Biochemist: The target is an acylphosphatase from Pseudomonadota: MSRVTLHLVIHGRVQGVFFRESMRQQAVQLNIHGWTQNRDDGTVEAVIQGSAESVSKLLEWAQHGPPLAKVTRIDQDAASGDWLTFEIRPSSA

The starting binder is a nanobody: QLQLVESGGGLVQAGGSMRLSCAASRNGVFISEGWHRQAPGKQRELVAKIVFGEIIYADSVKGRFTISRDNTKNTVYLQMNSLKVEDTAVYYCAAETALRGRQYWGQGTQVTVSS

Co-folded model of the target and the binder:
Amino acid sequence: MSRVTLHLVIHGRVQGVFFRESMRQQAVQLNIHGWTQNRDDGTVEAVIQGSAESVSKLLEWAQHGPPLAKVTRIDQDAASGDWLTFEIRPSSA
Amino acid sequence: QLQLVESGGGLVQAGGSMRLSCAASRNGVFISEGWHRQAPGKQRELVAKIVFGEIIYADSVKGRFTISRDNTKNTVYLQMNSLKVEDTAVYYCAAETALRGRQYWGQGTQVTVSS
Repeated sequence: MSRVTLHLVIHGRVQGVFFRESMRQQAVQLNIHGWTQNRDDGTVEAVIQGSAESVSKLLEWAQHGPPLAKVTRIDQDAASGDWLTFEIRPSSA
Repeated sequence: QLQLVESGGGLVQAGGSMRLSCAASRNGVFISEGWHRQAPGKQRELVAKIVFGEIIYADSVKGRFTISRDNTKNTVYLQMNSLKVEDTAVYYCAAETALRGRQYWGQGTQVTVSS
């Protein structure tokens, strides 16, 4: 009810288009905590944690991403943990 | 306009299995997707749903039904095993989008379990 934690894998033309920084800016405005990173398979991975309303708004934004992005699919899974900030993590190997 | 299309219903003997499919007519990010059913003379009831990635089942179907999603096909499935006569109902696909929380329903598919 109160707090949702969601793991995302975002597909499409989503790397090299400022996706992670744009997501961080959205997360800060929405008081969402978690992280985002590029994966070596070309996707953007994230964990987003916040109110159901805030998480829904971030998901709405993520369908489109920043202007140069072309999002084709977003995979969602429930996640757990506790985050106090939203950070951009180094690319995963 | 987003539309949900169910398929896979029909007649099956008790103890049998059946898989229902629900395809969305276009891409969308759903916060909730699932199945409800309405038996003759009864109110529509939740069967199974996925909400923010978490799966919830009605007690009456736990262990017999499995909900799953194929993200590449934008399709949600309901695998129904060990079917009972009391599972006879019209099964409806439902989804709620992230945008404004709009709720969508399919037209329903009949499942009939014979003894």

Which part of the target are we discussing?

Structural biologist: A helix face running from A52 to Q63, the neighbouring stretch from V71 to A79, which is mostly strand, and V4 and L6 on another strand. Numbering is sequential along each chain, with no antibody scheme. Every structure and change in binding here is computed, not measured. The starting nanobody has no reliable predicted pose.

Biochemist: The first trial changes binder G to L at position 53 and L to H at position 99. Is binding preserved?

Structural biologist: No, it's predicted to be reduced. CDR2 loses a flexible glycine and CDR3 gains a polar ring, but without a dependable pose I can't blame either. The start remains the current lead.

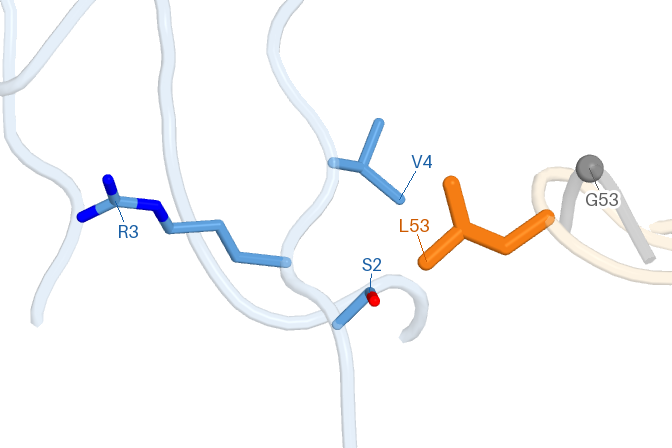
G to L at position 53, overlaid near target S2, R3 and V4, with the old side chain gray, the new one orange and target residues blue. Here and below, any dashes link polar atoms that lie close in one sampled model; a bond that most other predictions lack is treated as absent in the text.

Biochemist: Explain briefly how F to V at position 30, E to R at 54 and L to D at 99 change binding.

Structural biologist: They erode predicted binding. The edits shrink a hydrophobic side chain, reverse one charge and add another, with no trustworthy contacts to separate their effects.

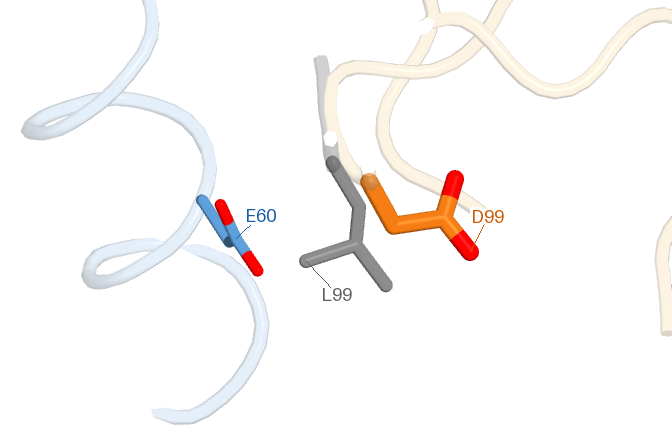
L to D at position 99, with target E60.

Biochemist: Should I expect I to F at position 31 with A to N at 98 to leave binding intact, or change it?

Structural biologist: Expect a change for the worse. Both side chains grow, one becoming aromatic and the other polar, but where they meet the target is unresolved.

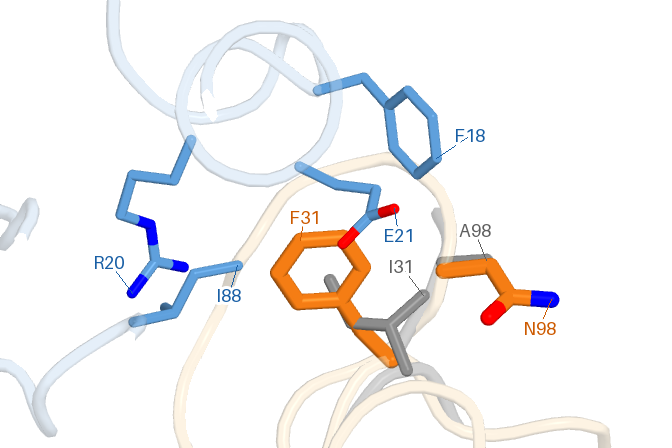
I to F at position 31 and A to N at 98, overlaid near target F18, R20, E21 and I88.

Biochemist: My colleague thinks F to I at position 52 binds more poorly than the current lead. Is that true?

Structural biologist: Yes, the prediction agrees. This CDR2 residue stays hydrophobic, so the ring's size or flat shape may matter, though neither pose is certain.

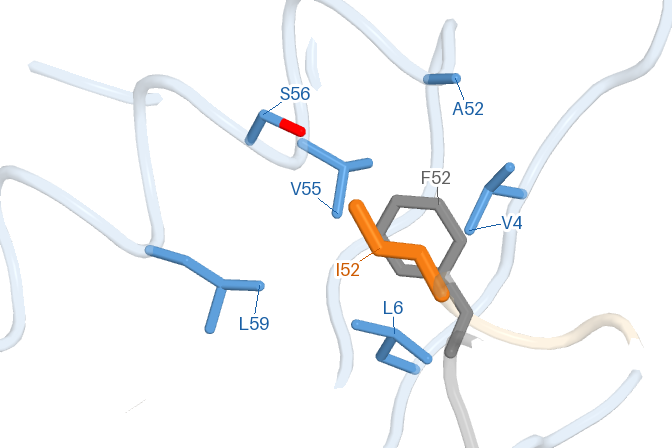
F to I at position 52, with target V4, L6, A52, V55, S56 and L59.

Biochemist: Can I order G to K at position 28, F to P at 30 and G to N at 53 without worrying about losing binding?

Structural biologist: No, binding is predicted to drop. Replacing two glycines and adding a proline could restrict the loops' shapes, but I have no firm contacts to support that.

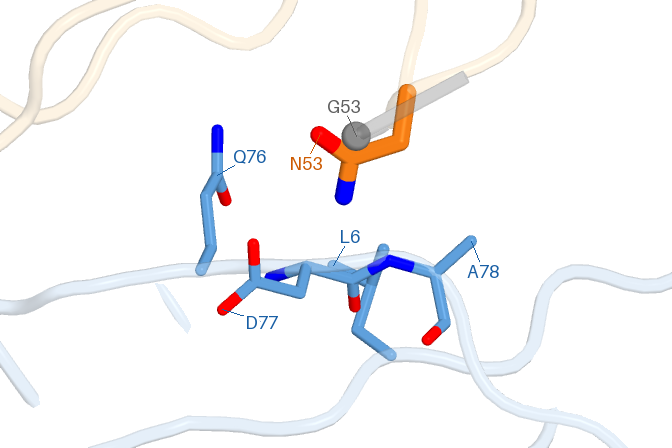
G to N at position 53, with target L6, Q76, D77 and A78.

Biochemist: Is binding preserved with F to L at position 30 and F to Y at 52?

Structural biologist: No, modelled binding is reduced. CDR1 loses a ring and the CDR2 ring gains a hydroxyl, again with no settled pose to explain the result. We keep the starting sequence.

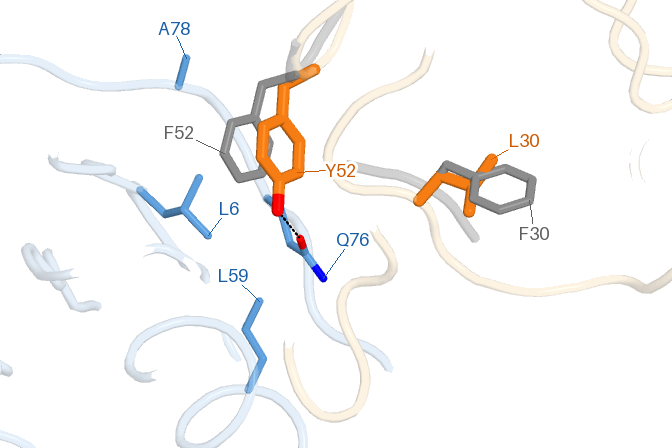
F to Y at position 52 and F to L at 30, overlaid near target L6, L59, Q76 and A78.

Biochemist: How does N to Y at position 27 change binding?

Structural biologist: It greatly boosts predicted binding, and this variant becomes the current lead. A well-defined pose appears, with Y27 in CDR1 lying against target T72 and R73. A broad ring can cover the nonpolar parts of those side chains better than a small amide, which may anchor the loop on the strand.

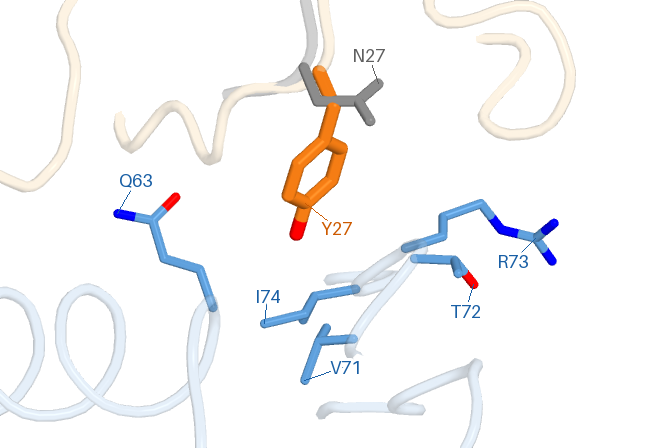
N to Y at position 27, with target Q63, V71, T72, R73 and I74.

Biochemist: Should I expect V to L at position 29, I to V at 31 and L to R at 99 to leave binding intact?

Structural biologist: No, expect it to be far worse. In the current lead, binder V29 nestles against target L59, Q63 and I74, binder I31 grazes target S56 and L59, and binder L99 rests on target E60. The variant has no reliable pose. Leucine might crowd the space that valine fills, but no edit is tested alone.

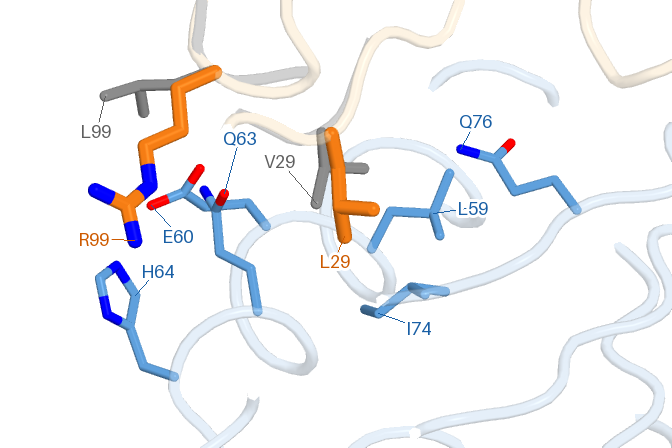
V to L at position 29 and L to R at 99, overlaid near target L59, E60, Q63 and I74.

Biochemist: My colleague suspects that G to L at position 28, A to N at 98 and L to R at 99 weaken binding. Your opinion?

Structural biologist: Yes, predicted binding is much weaker. Binder G28 has no steady contact to lose, but A98 and L99 both lean on target E60, and the edits leave the pose unresolved. Arginine near a glutamate sounds attractive, yet neither variant carrying R99 holds its place.

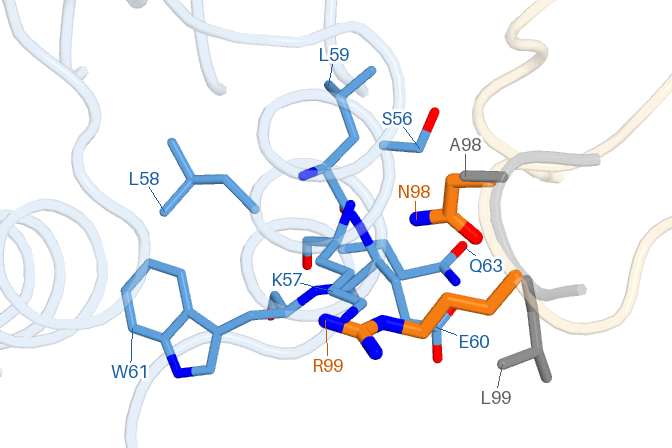
A to N at position 98 and L to R at 99, overlaid near target S56, L59, E60 and Q63.

Biochemist: Can I order L to Y at position 99 without losing binding?

Structural biologist: Yes, predicted binding holds steady. Tyrosine sits against target E60 just as leucine does, so its ring and hydroxyl appear to add little here. The current lead keeps leucine.

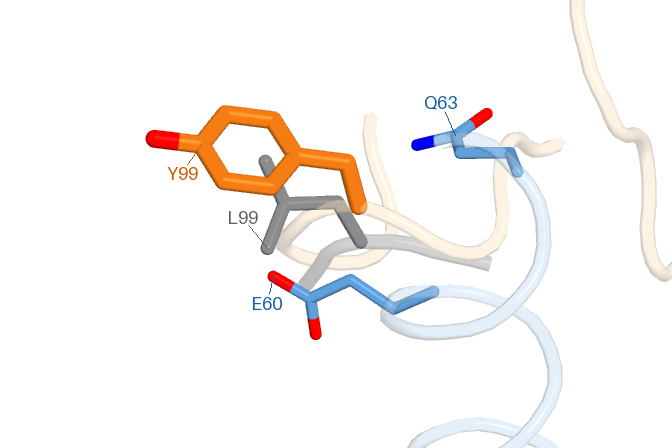
L to Y at position 99, with target E60 and Q63.

Biochemist: Is binding preserved with just A to N at position 98?

Structural biologist: No, it's predicted to fall sharply. Alanine fits against target E60, whereas asparagine leaves the nanobody without a clear placement. In this version of the binder, there may be too little room beside the helix for a larger, polar group.

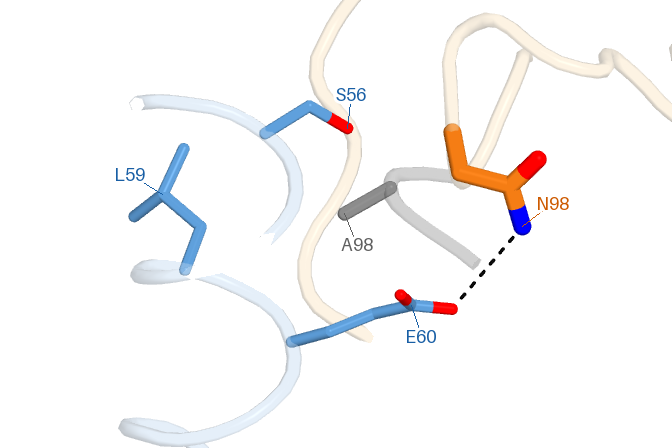
A to N at position 98, with target S56, L59 and E60.

Biochemist: Explain how G to I at position 28 with E to R at 54 changes binding.

Structural biologist: The pair boosts modelled binding, and both edits enter the current lead. Binder I28 brushes target Q63, where glycine has no steady partner, and the backbone of binder V29 gains a hydrogen bond to that glutamine. Binder R54 touches target A78 more lightly than the glutamate does. Isoleucine may stiffen CDR1, and arginine may suit a strand bearing acidic D75 and D77, but I can't divide the credit.

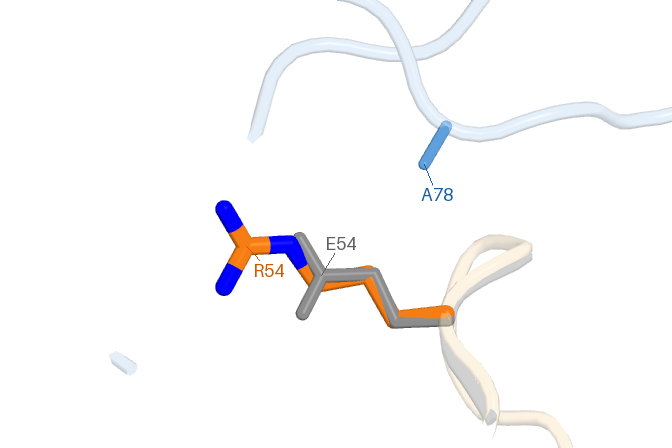
E to R at position 54, with target A78.

Biochemist: Would F to M at position 30, F to W at 52 and R to W at 54 leave binding intact, or change it?

Structural biologist: Change it, much for the worse, in the prediction. In the current lead, the backbone of binder F30 hydrogen-bonds to target Q76, and binder R54 skims target A78. Binder F52 occupies a hydrophobic patch formed by target V4, L6, A52, V55 and L59. The variant has no convincing pose. Tryptophan may fit that patch poorly, although the other edits could contribute.

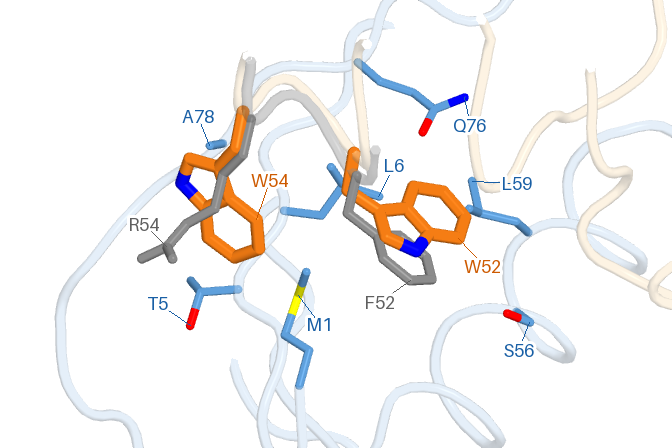
F to W at position 52 and R to W at 54, overlaid near target L6, S56, L59, Q76 and A78.

Biochemist: Next come Y to W at position 27, A to N at 98 and L to Y at 99. Does this variant bind more poorly, as my colleague thinks?

Structural biologist: No, it's predicted to bind more strongly, and becomes the current lead. Binder W27 gives up tyrosine's hydrogen bond to the backbone of target I74, but its larger ring reaches target Q63 and V71 as well as T72 and R73. Binder N98 hydrogen-bonds to target E60, replacing alanine's contacts with L59 and E60.

At binder position 99, contact shifts from target E60 to A52 and E53, and the Y99 backbone hydrogen-bonds to target S56. Binder V29, I31 and framework N71 also gain packing against target L59, S56 and R73, respectively.

On an earlier lead, N98 alone is very costly and Y99 alone is neutral, so their effects seem to depend on the surrounding residues. W27 is never tested alone.

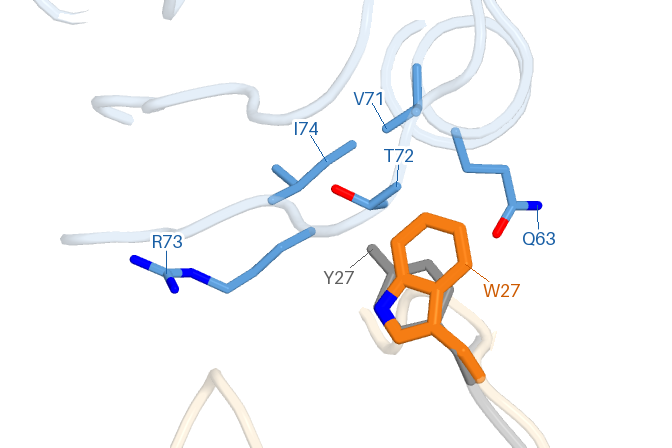
Y to W at position 27, with target Q63, V71, T72, R73 and I74.

Biochemist: Can I order F to V at position 30, R to L at 54 and R to N at 100 without worrying about binding?

Structural biologist: No, binding is expected to drop. Binder V30 keeps the backbone hydrogen bond to target Q76, and neither residue at 100 has a steady contact. Binder L54 still meets target A78, but cannot make arginine's hydrogen bond to the A79 backbone. Target I74 gains contact with binder W27 but loses it with V29, and binder T72 comes off target R73. Those losses may together explain the decline.

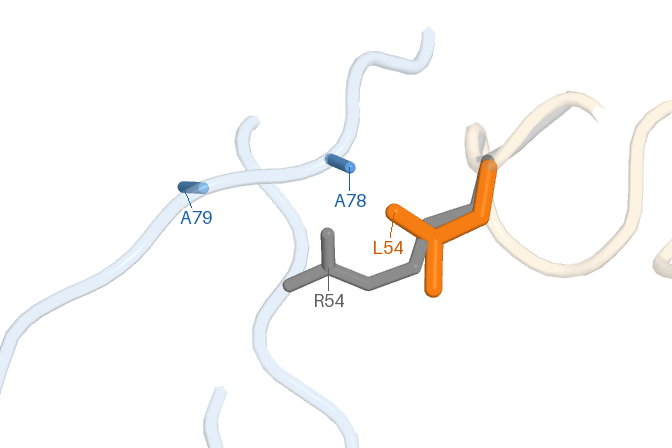
R to L at position 54, with target A78 and A79.

Biochemist: Is binding preserved with R to T at position 100?

Structural biologist: No, computed binding is greatly reduced, and the pose becomes uncertain. The contacts don't explain this, since binder R100 has no consistent partner on the target. An effect on CDR3 shape or overall charge is possible.

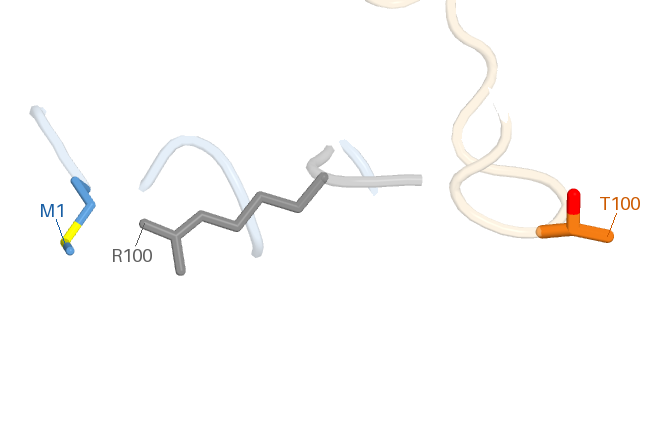
R to T at position 100, overlaid near target M1.

Biochemist: Briefly, what do F to L at position 52 and Y to H at 99 do to binding?

Structural biologist: They severely erode predicted binding. Binder F52 spans the hydrophobic patch between strand and helix, while Y99 lies against target A52 and E53. With both replaced by smaller residues, no dependable pose remains. Poorer surface coverage is plausible at either position.

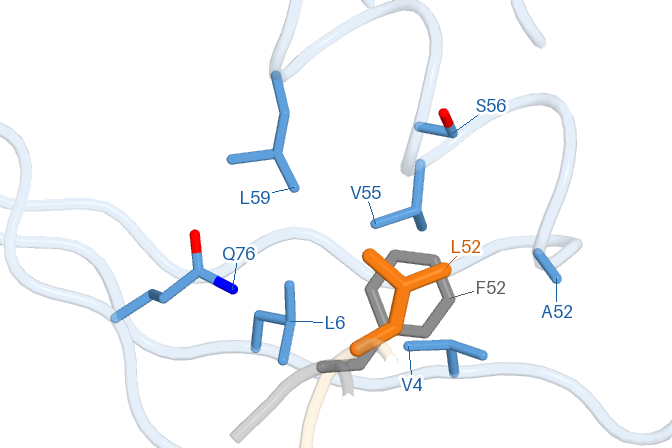
F to L at position 52, with target V4, L6, A52, V55, S56 and L59.

Biochemist: Should I expect Y to L at position 99 to leave binding intact, or change it?

Structural biologist: Expect a large change for the worse. The nanobody adopts a different pose. In place of tyrosine's contacts with target A52, E53 and S56, leucine meets target Q63 and H64, with its backbone hydrogen-bonded to Q63. The two residues are interchangeable in an earlier lead, so tyrosine seems to matter specifically in this background, perhaps by seating CDR3 so that N98 fits. The current lead stays.

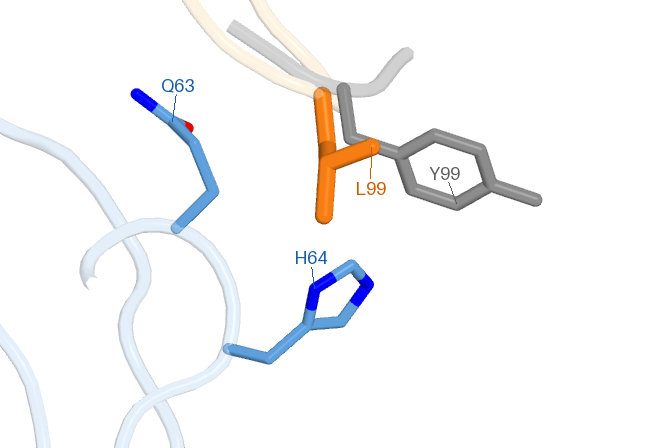
Y to L at position 99, overlaid near target Q63 and H64.

Biochemist: Which design is best overall?

Structural biologist: The one carrying W27, I28, R54, N98 and Y99: QLQLVESGGGLVQAGGSMRLSCAASRWIVFISEGWHRQAPGKQRELVAKIVFGRIIYADSVKGRFTISRDNTKNTVYLQMNSLKVEDTAVYYCAAETNYRGRQYWGQGTQVTVSS

It has a confidently modelled interface and is predicted to bind far better than the start.

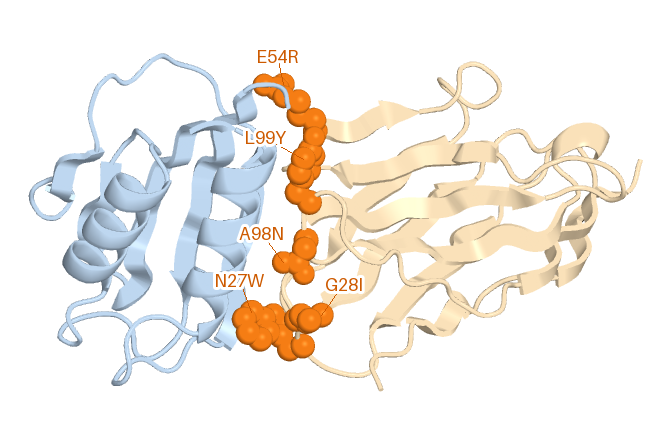
The whole final complex, with the target pale blue, the binder pale orange and side chains that differ from the start as orange spheres.

Biochemist: So what does this target want from a binder?

Structural biologist: The predictions favor a large aromatic at binder position 27, against target T72 and R73, and phenylalanine at binder position 52, on the patch around target L6, V55 and L59. Binder V29 and I31 add compact hydrophobic packing on the helix, while the backbones of V29 and F30 hydrogen-bond to target Q63 and Q76. Framework N71 and T72 rest on target R73, and N71 also hydrogen-bonds to target D75.

They also favor binder I28 together with R54, whose long side chain donates a hydrogen bond to the backbone of target A79. In CDR3, they favor N98 bonded to target E60, accompanied by Y99 near the start of the helix.

They argue against N98 without Y99, and against replacing binder F52, since every variant that does so fares worse. The same holds for F30, though it only changes alongside other edits. They also favor keeping R100, even though it makes no steady contact with the target.